Biochemist: The target is peptide deformylase from Katanobacteria: MIRKILTGNNKILRTPSKEVVFPLSKEAKESLEDLLETVKTQKDPEGQGLAAPQIGKSLGIFVMQKDKVYREAINPKIIKKSKETNFFTLGKDKCILEGCLSVPDVYGELERPYKVEVTYFDKRGKEIKETLEGMASICFQHEFDHLEGVLFIDKVLEQGGKLFEIEGENWKEIIL

The starting binder is a nanobody: EVQLVESGGGLVQAGGSLRLSCVASGITLNSPLLAWYRQPPGNERDWVATIFREYNTYADSVKGRFTVSRDNAKNTLYLQMNSLEPEDTATYYCWDRDYNIWGQGTLVTVSS

Predicted structure:
């Protein structure tokens, strides 16, 4: 089912999500399907990920695209973060601005660890451990933050980064 | 003339509460981006809280204790500060992004 994406100070969006218990409940299974169907409707730009709180489900679940394939992450954890950041590794000017379906028409410059070691479960309950870097690392951290009730604008504002608004085809920088 | 004027500061015991106000004159506080900053004695100015469109955001050090809001009818931005700690001692400033203006500040002193 395609779901409405929540915005603003919505309580579910701003509250830490609940850990999922295996075997998956009907709600958890439906939420995974809904996340996949909903994120795939996003165009210009193509949806990179979607977390359960964004569709009104307080569950430790997100989906994200990696190598053009959507993957589910259940009960994700970040075990380790590199000291090196995307700004240091790529140069600030070369980094992609972060955007979020829950913060429409806004993009931001956000410095994050370039590599992360993560664990999560797939829909069958198999534990996956991997090291992610670059875009995959940034996307995982972005979706993980949603499970903590954190929006990317929170982190941009905390580190004094730049935000950009889109009005029609025009971009307007917001300096803090 | 265009002004922002902060008020509501003062001396308070740790664990206490204060509500700061920032009243605008010469402009309407309908900007999609309004913020509170603070400057502890002898230190640089730190970000405290922002209203950005329909989003309220807070520095980690004040989350759960401070609430930012505005009252458009009174042309006023508020900062409700609860569970105050000595580390919250600072001069507090409001800021309007669209006009890029600051108020003159209001001093908050939290004693132990």
């Amino acid at each position: 089912m395609i779901r409405k994406i929540l915005t603003g100070n919505n309580k579910i969006l701003r509250t830490p999500s609940k850990e999922v218990v295996f075997p998956l409940s009907k709600e958890a299974k439906e939420s995974l399907e809904d996340l996949l169907e909903t994120v795939k409707t996003q165009k210009d730009p193509e949806g990179q990920g979607l977390a359960a709180p964004q569709i009104g489900k307080s569950l430790g679940i997100f989906v994200m695209q990696k190598d053009k394939v959507y993957r589910e992450a259940i009960n994700p954890k970040i075990i380790k973060k590199s000291k090196e950041t995307n700004f240091f590794t790529l140069g600030k000017d070369k980094c992609i601005l972060e955007g979020c379906l829950s913060v429409p028409d806004v993009y931001g410059e956000l410095e994050r660890p370039y590599k992360v070691e993560v664990t999560y479960f797939d829909k069958r309950g198999k534990e996956i451990k991997e090291t992610l870097e670059g875009m995959a690392s940034i996307c995982f951290q972005h979706e993980f933050d949603h499970l903590e009730g954190v929006l990317f604008i929170d982190k941009v504002l905390e580190q004094g980064g730049k935000l950009f608004e889109i009005e029609g085809e025009n971009w307007k920088e917001i300096i803090l | 003339e265009v002004q922002l004027v902060e008020s509501g500061g003062g001396l308070v015991q740790a664990g206490g509460s204060l509500r700061l106000s920032c009243v605008a004159s010469g402009i309407t506080l309908n900007s999609p981006l309004l913020a509170w900053y603070r400057q502890p004695p002898g230190n640089e100015r730190d970000w405290v809280a922002t209203i950005f469109r329909e989003y309220n955001t807070y520095a980690d050090s004040v989350k759960g204790r401070f609430t930012v809001s505005r009252d458009n009818a009174k042309n006023t931005l508020y900062l409700q500060m609860n569970s105050l700690e000595p580390e919250d001692t600072a001069t507090y400033y409001c800021w309007d992004r669209d006009y890029n203006i600051w108020g003159q500040g209001t001093l908050v002193t939290v004693s132990s």

Where do they meet?

Structural biologist: The structures and effects we discuss are a model's predictions, plausible but not verified by measurement. Numbering is sequential along each chain, with no antibody scheme.

The binder's CDR2 lies against target loops around G8 and V103, strand residues V106 and L163, and a helix bearing I153, D154, L157 and E158. Binder framework residue W47 also meets that helix, while CDR1 and CDR3 reach the target's tail, I174 to L176.

Biochemist: Binder P32, in CDR1, has no steady contact with the target. Does P32I weaken the interaction?

Structural biologist: No, the predicted interaction tightens, and this mutant becomes the parent, the design we build on. I32 brushes target E165 and I174. Such light contact explains little, though replacing a rigid proline may also let the loop settle.

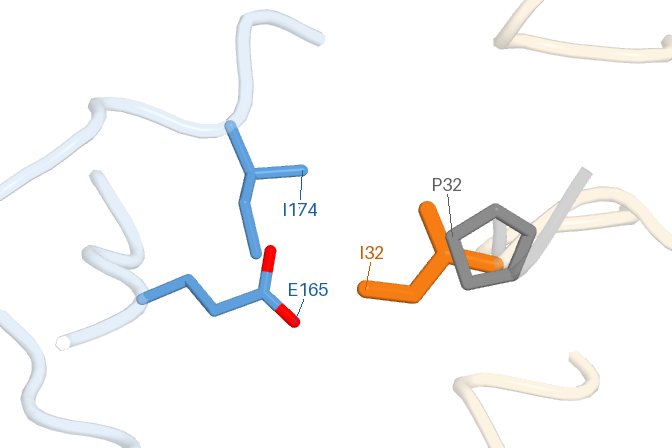
P32I beside target E165 and I174, with the old side chain gray, the new one orange and target residues blue. The close-ups each come from a single predicted structure, whose polar contacts are dashed; the text counts only contacts that most of the models share.

Biochemist: Binder Y55 nestles among target T7, G8, V103, L151 and I153, hydrogen bonding to the backbones of G8 and S102. I'm tempted to drop Y55F from the panel. Would that mean missing a better binder?

Structural biologist: No, drop it; predicted binding declines. F55 keeps most of the packing but loses target T7 and the hydrogen bonds. The hydroxyl probably helps fasten the ring between these loops.

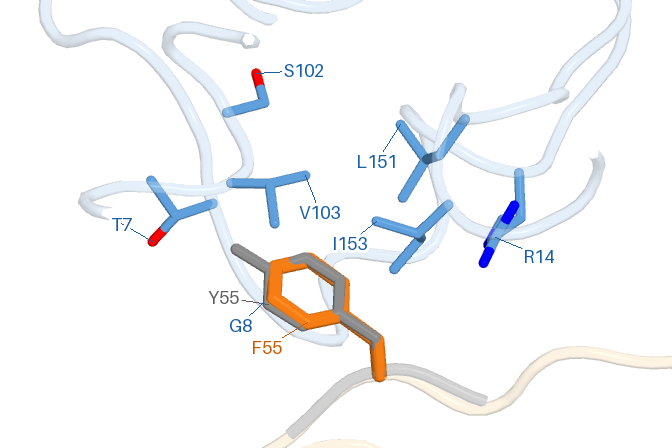
Y55F among target G8, S102, V103, L151 and I153.

Biochemist: Binder F52 rests against target V106, L163 and I174, while I32 grazes the tail and Y55 fills its pocket. Which direction does affinity move with I32M, F52P and Y55W together?

Structural biologist: Sharply downward in the prediction, so the parent stays. The model cannot place this mutant reliably, leaving no contacts to interpret. Proline might distort CDR2, or tryptophan might overfill the pocket, but neither is isolated here.

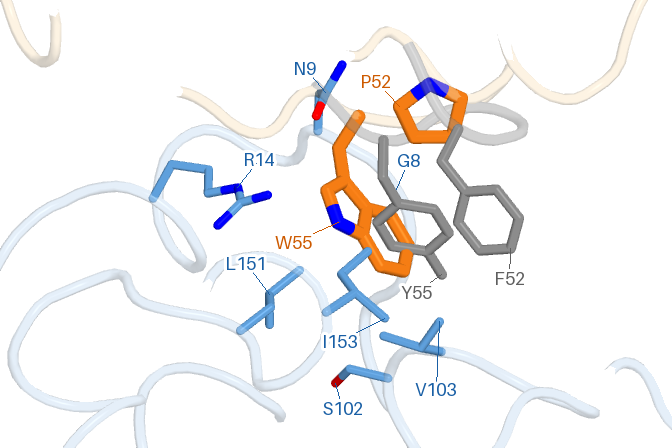
Y55W and F52P laid onto the parent's pose, near target G8, V103 and I153.

Biochemist: In the parent, CDR3 residue R97 lies against target I174 and I175 and hydrogen bonds to the I175 backbone. Binder I32 and F52 also touch target I174. Would I32T, F52Y and R97I tighten or loosen the grip?

Structural biologist: Loosen it, the model predicts. Y52 gains a hydrogen bond to target E165 but leaves L163, and T32 loses target I174. I97 keeps that contact without the backbone bond. The losses may outweigh the gain, though the blame cannot be divided.

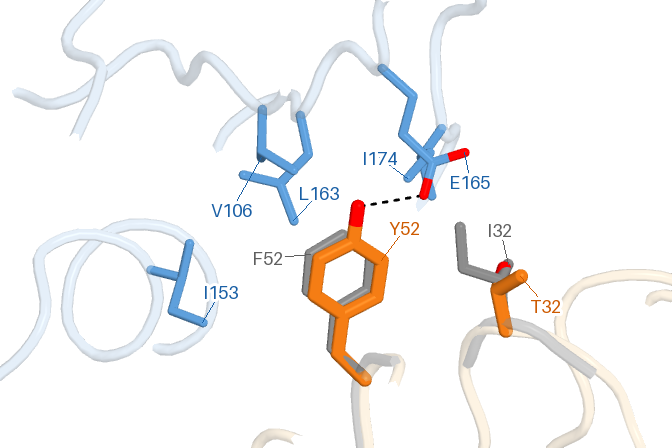
F52Y and I32T near target V106, L163, E165 and I174.

Biochemist: Binder R53 hydrogen bonds to the backbone of target P104, T57 sits against target D154 and L157, and R97 holds the tail. True or false: a mutant with R53H, T57I and R97I would outperform the parent.

Structural biologist: False, they are predicted to roughly tie, and the parent stays. H53 bonds to target E165 instead, I57 adds target I153, and I97 only skims the tail. Better packing on the helix may offset a looser tail.

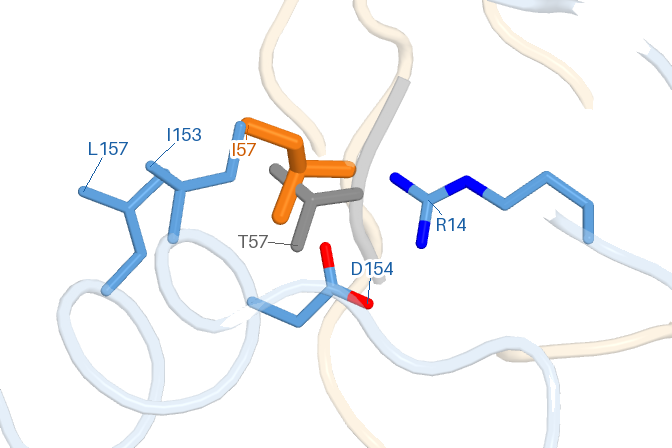
T57I beside target R14, I153, D154 and L157.

Biochemist: Does R53K alone, replacing the arginine that bonds to target P104, weaken the interaction?

Structural biologist: No, the modelled interaction tightens, giving a new parent. K53 leans on target V106 and forms a salt bridge with E165, while binder F52 gains target I153. Lysine keeps the positive charge with a smaller tip, so an easier fit may matter more than any particular bond.

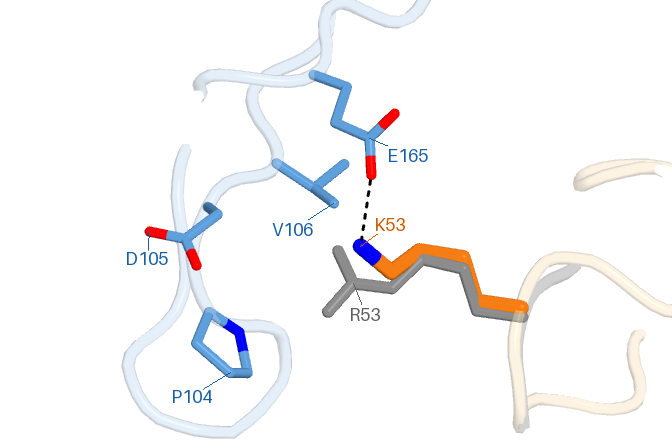
R53K near target P104, D105, V106 and E165.

Biochemist: Binder K53 now pairs with target E165, N56 bonds to target N9 and R14, and Y58 grazes target E158. If I skip the mutant with K53R, N56S and Y58M, do I miss a better binder?

Structural biologist: No, skip it; computed binding declines. R53 returns to target P104, and binder F52 loses target I153 and L163. S56 still bonds to target N9 and R14 but packs less, and M58 remains peripheral. Undoing the lysine probably contributes, although the other changes may too.

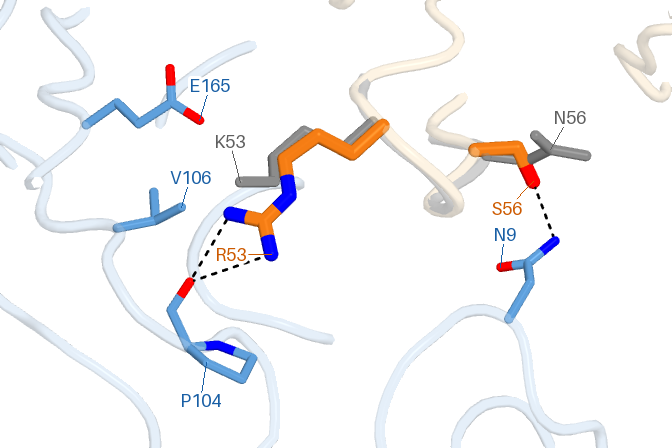
N56S and K53R near target N9, P104, V106 and E165.

Biochemist: Binder Y55 bonds to the target loops, T57 rests on the helix, and R97 bonds to the tail's backbone close to target K172. Which way does affinity move with Y55F, T57V and R97S?

Structural biologist: Upward, by prediction, and all three are carried forward. F55 loses its hydrogen bonds, V57 keeps the helix contacts, and S97 touches the tail lightly. Binder I32 and W95 gain packing against target I174 and I175, respectively.

Since Y55F alone is unfavorable, the other changes probably compensate. Valine may suit the nonpolar target I153 and L157, and serine removes a positive charge beside target K172.

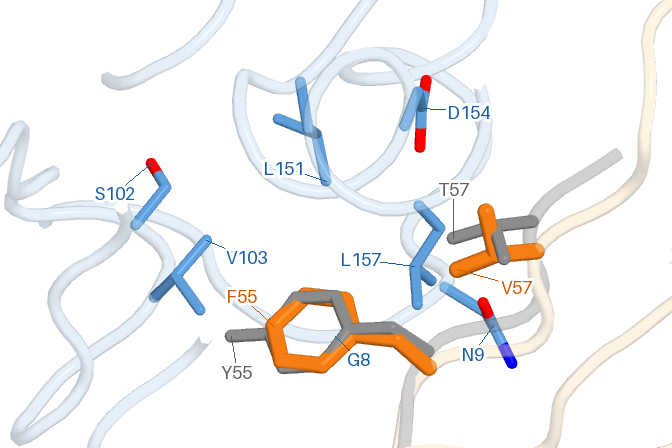
Y55F and T57V near target G8, V103, L151, D154 and L157.

Biochemist: Binder F52 now spans target V106, I153, L163 and I174. Would F52L tighten or loosen the grip?

Structural biologist: Tighten it, in the model, so L52 joins the parent. Of those contacts it keeps only target I153, and binder K53 trades its salt bridge for a bond to the target P104 backbone. The contacts don't readily explain the gain; perhaps a smaller side chain lets CDR2 seat more comfortably.

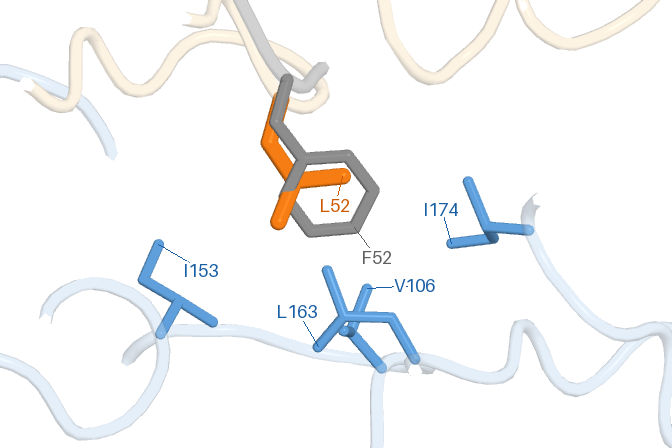
F52L among target V106, I153, L163 and I174.

Biochemist: Binder L52 touches target I153, F55 fills the loop pocket, and D98 forms a salt bridge with target K172. True or false: combining L52V, F55S and D98H would beat the parent.

Structural biologist: False, it is predicted to bind far less well. V52 reaches target V106 as well as I153, but S55 retains only target G8, and H98 loses the salt bridge. An emptied pocket and a lost charge pair are both plausible causes.

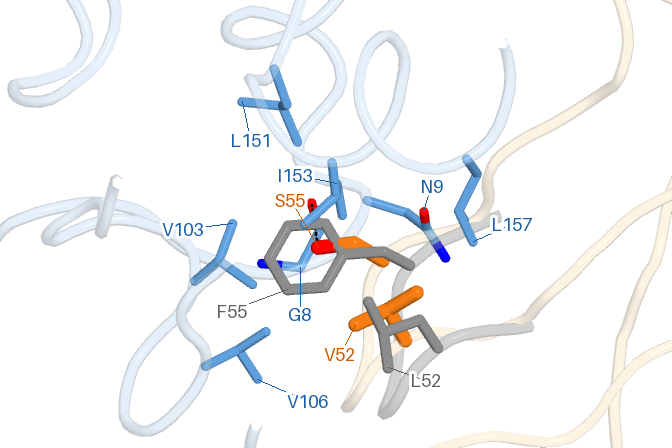
F55S and L52V near target G8, V103, V106, L151 and I153.

Biochemist: Binder F55 occupies that pocket without hydrogen bonds, and Y99 has no lasting target contact. Does F55Y with Y99H weaken the interaction?

Structural biologist: No, it is expected to tighten, and both changes enter the parent. Y55 regains the backbone bonds to target G8 and S102, and binder S97 now bonds to the target I175 backbone. H99 still makes no steady contact. The hydroxyl is the likelier cause, given Y55F alone, but an indirect effect of H99 remains possible.

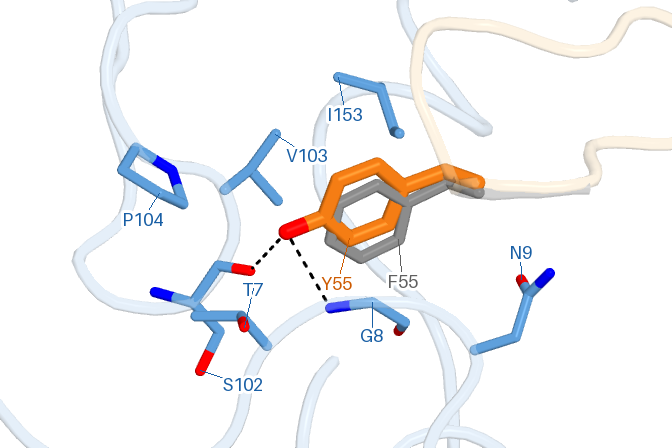
F55Y among target T7, G8, S102, V103 and I153.

Biochemist: I'm inclined to leave out S97A, at the serine now bonded to target I175. Would I be passing over a better binder?

Structural biologist: No, leave it out; predicted binding falls steeply. A97 merely grazes target I175, and binder W95 also loses its bond to that backbone. In this parent, the serine hydroxyl seems to support a small network holding the tail against CDR3.

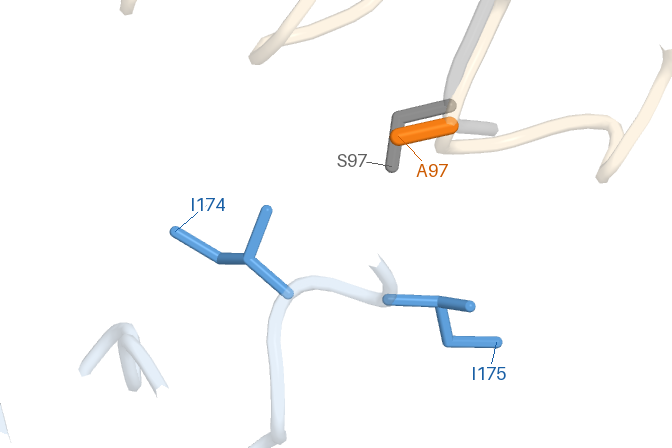
S97A beside target I174 and I175.

Biochemist: Binder L33 lies against target I174, and A59 just reaches target E158. Where does affinity go with L33W and A59G?

Structural biologist: Far downward, the model predicts, and no dependable bound arrangement emerges. Tryptophan could crowd the tail, and glycine could make CDR2 too flexible, but without contacts these are guesses.

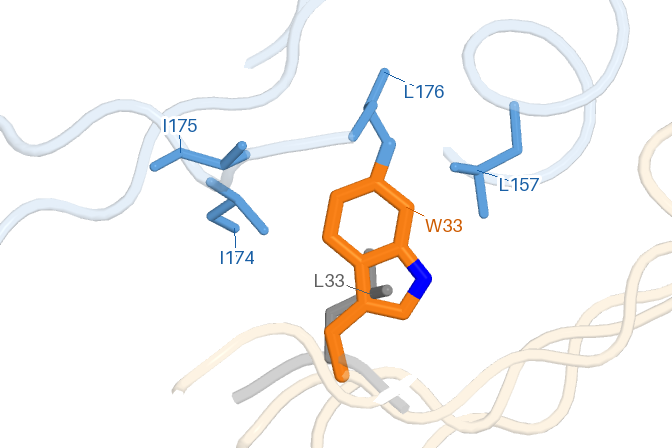
L33W near target L157, I174, I175 and L176.

Biochemist: Binder L52 contacts target I153, and K53 bonds to target P104. Would restoring the starting residues, with L52F and K53R, tighten or loosen the grip?

Structural biologist: Loosen it greatly, by prediction. F52 adds target V106 and I174, and R53 adds a salt bridge to target E165, yet binder W95 loses its bond to target I175. The bulkier pair may shift the binder enough to disturb its hold on the tail.

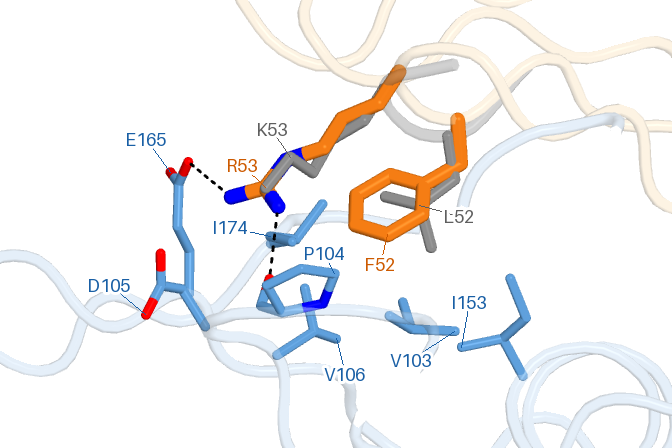
L52F and K53R near target P104, V106, I153, E165 and I174.

Biochemist: Again binder L52 starts against target I153, with S97 bonded to target I175. True or false: L52F with S97A would outperform the parent.

Structural biologist: False, its computed binding is far weaker. F52 meets target V106, L163 and I174 instead of I153, and binder K53 switches to target E165. Neither A97 nor W95 bonds to the tail. That loss may be enough, as S97A alone is similarly costly.

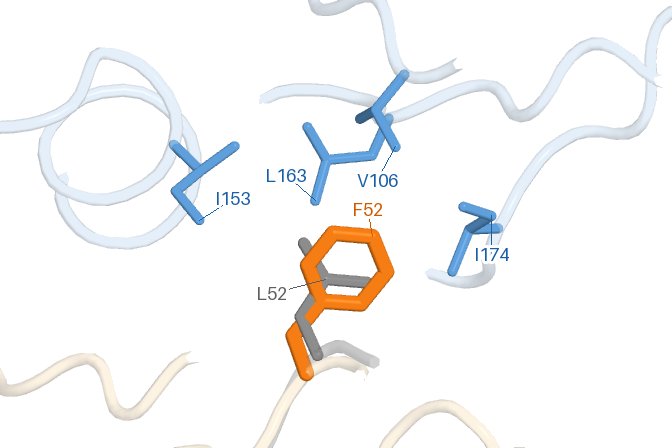
L52F among target V106, I153, L163 and I174.

Biochemist: Along the target helix, binder L52 meets I153, V57 covers I153, D154 and L157, and A59 skims E158. Do L52I, V57P and A59G weaken the interaction?

Structural biologist: Yes, severely, in the prediction. I52 makes only glancing contacts, while P57 and G59 keep the old ones. Branching near the backbone may fit poorly at 52, and proline and glycine may reshape CDR2, but the contacts don't settle it.

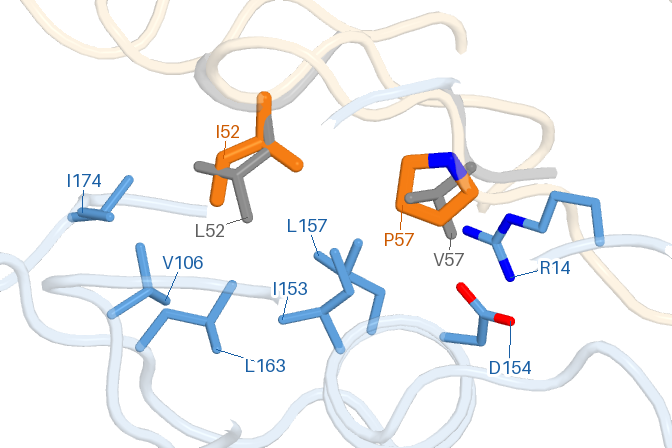
V57P and L52I near target I153, D154, L157, L163 and I174.

Biochemist: Binder Y55 supplies both ring packing and backbone bonds in the loop pocket. Would dropping Y55A from the panel cost me a better binder?

Structural biologist: No, predicted binding declines sharply. A55 touches only target G8, and a new salt bridge from binder K53 to target D105 doesn't make up for it. The loss is larger than with Y55F in an earlier parent, suggesting that the ring matters beyond its hydroxyl.

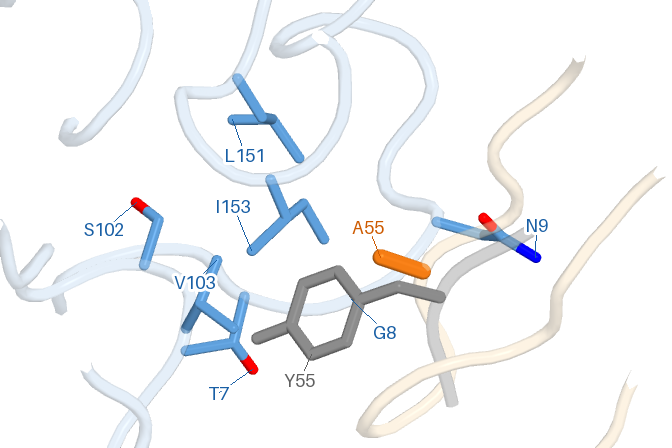
Y55A among target T7, G8, S102, V103, L151 and I153.

Biochemist: Binder K53 donates a hydrogen bond to the target P104 backbone. Which direction does affinity move with K53L?

Structural biologist: Steeply downward, as modelled, with no trustworthy placement of the binder. Leucine cannot make that bond, and it probably suits the acidic surroundings of target D105 and E165 poorly.

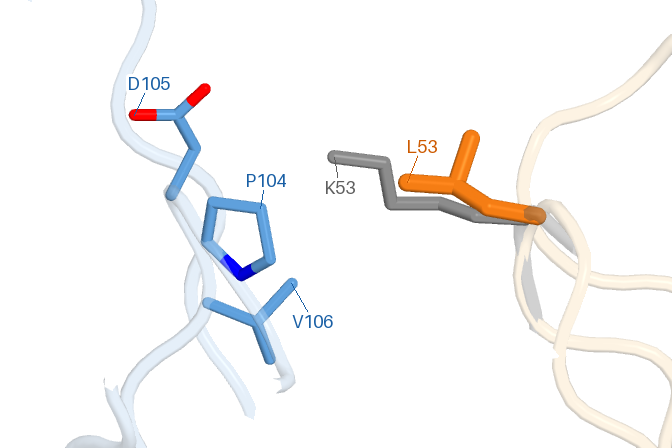
K53L laid onto the parent's pose, beside target P104, D105 and V106.

Biochemist: Which design comes out best?

Structural biologist: The parent carrying P32I, F52L, R53K, T57V, R97S and Y99H, with tyrosine back at 55. It is predicted to bind far better than the start, with a confidently modelled interface. Its sequence is: EVQLVESGGGLVQAGGSLRLSCVASGITLNSILLAWYRQPPGNERDWVATILKEYNVYADSVKGRFTVSRDNAKNTLYLQMNSLEPEDTATYYCWDSDHNIWGQGTLVTVSS

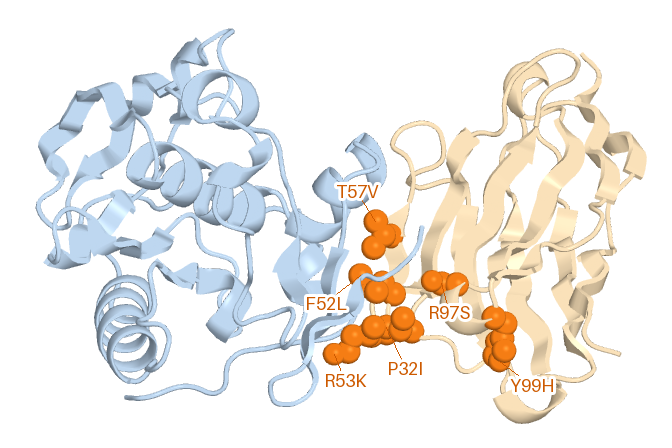
The final complex, with the target pale blue, the binder pale orange and side chains that differ from the start as orange spheres.

Biochemist: So what does this target want from a binder?

Structural biologist: The predictions favor an interface centered on CDR2. Tyrosine at 55 fills the loop pocket and bonds to the target backbone. Leucine at 52 does better than the larger phenylalanine, and lysine at 53 does better than arginine or leucine. Valine at 57 appears to suit the helix, although that change is never isolated.

At the target's tail, they favor nonpolar I32 and L33 against target I174, W95 and S97 bonding to the target I175 backbone, and probably an acidic residue at 98 facing target K172.

They argue against a small side chain at 55, a nonpolar one at 53, or alanine at 97. Proline or glycine substitutions in CDR2, and tryptophan at 33 or 55, also look risky, though they appear only in combined changes. Extra contacts at 52 and 53 seem a poor trade if they cost the hydrogen bonding to the tail.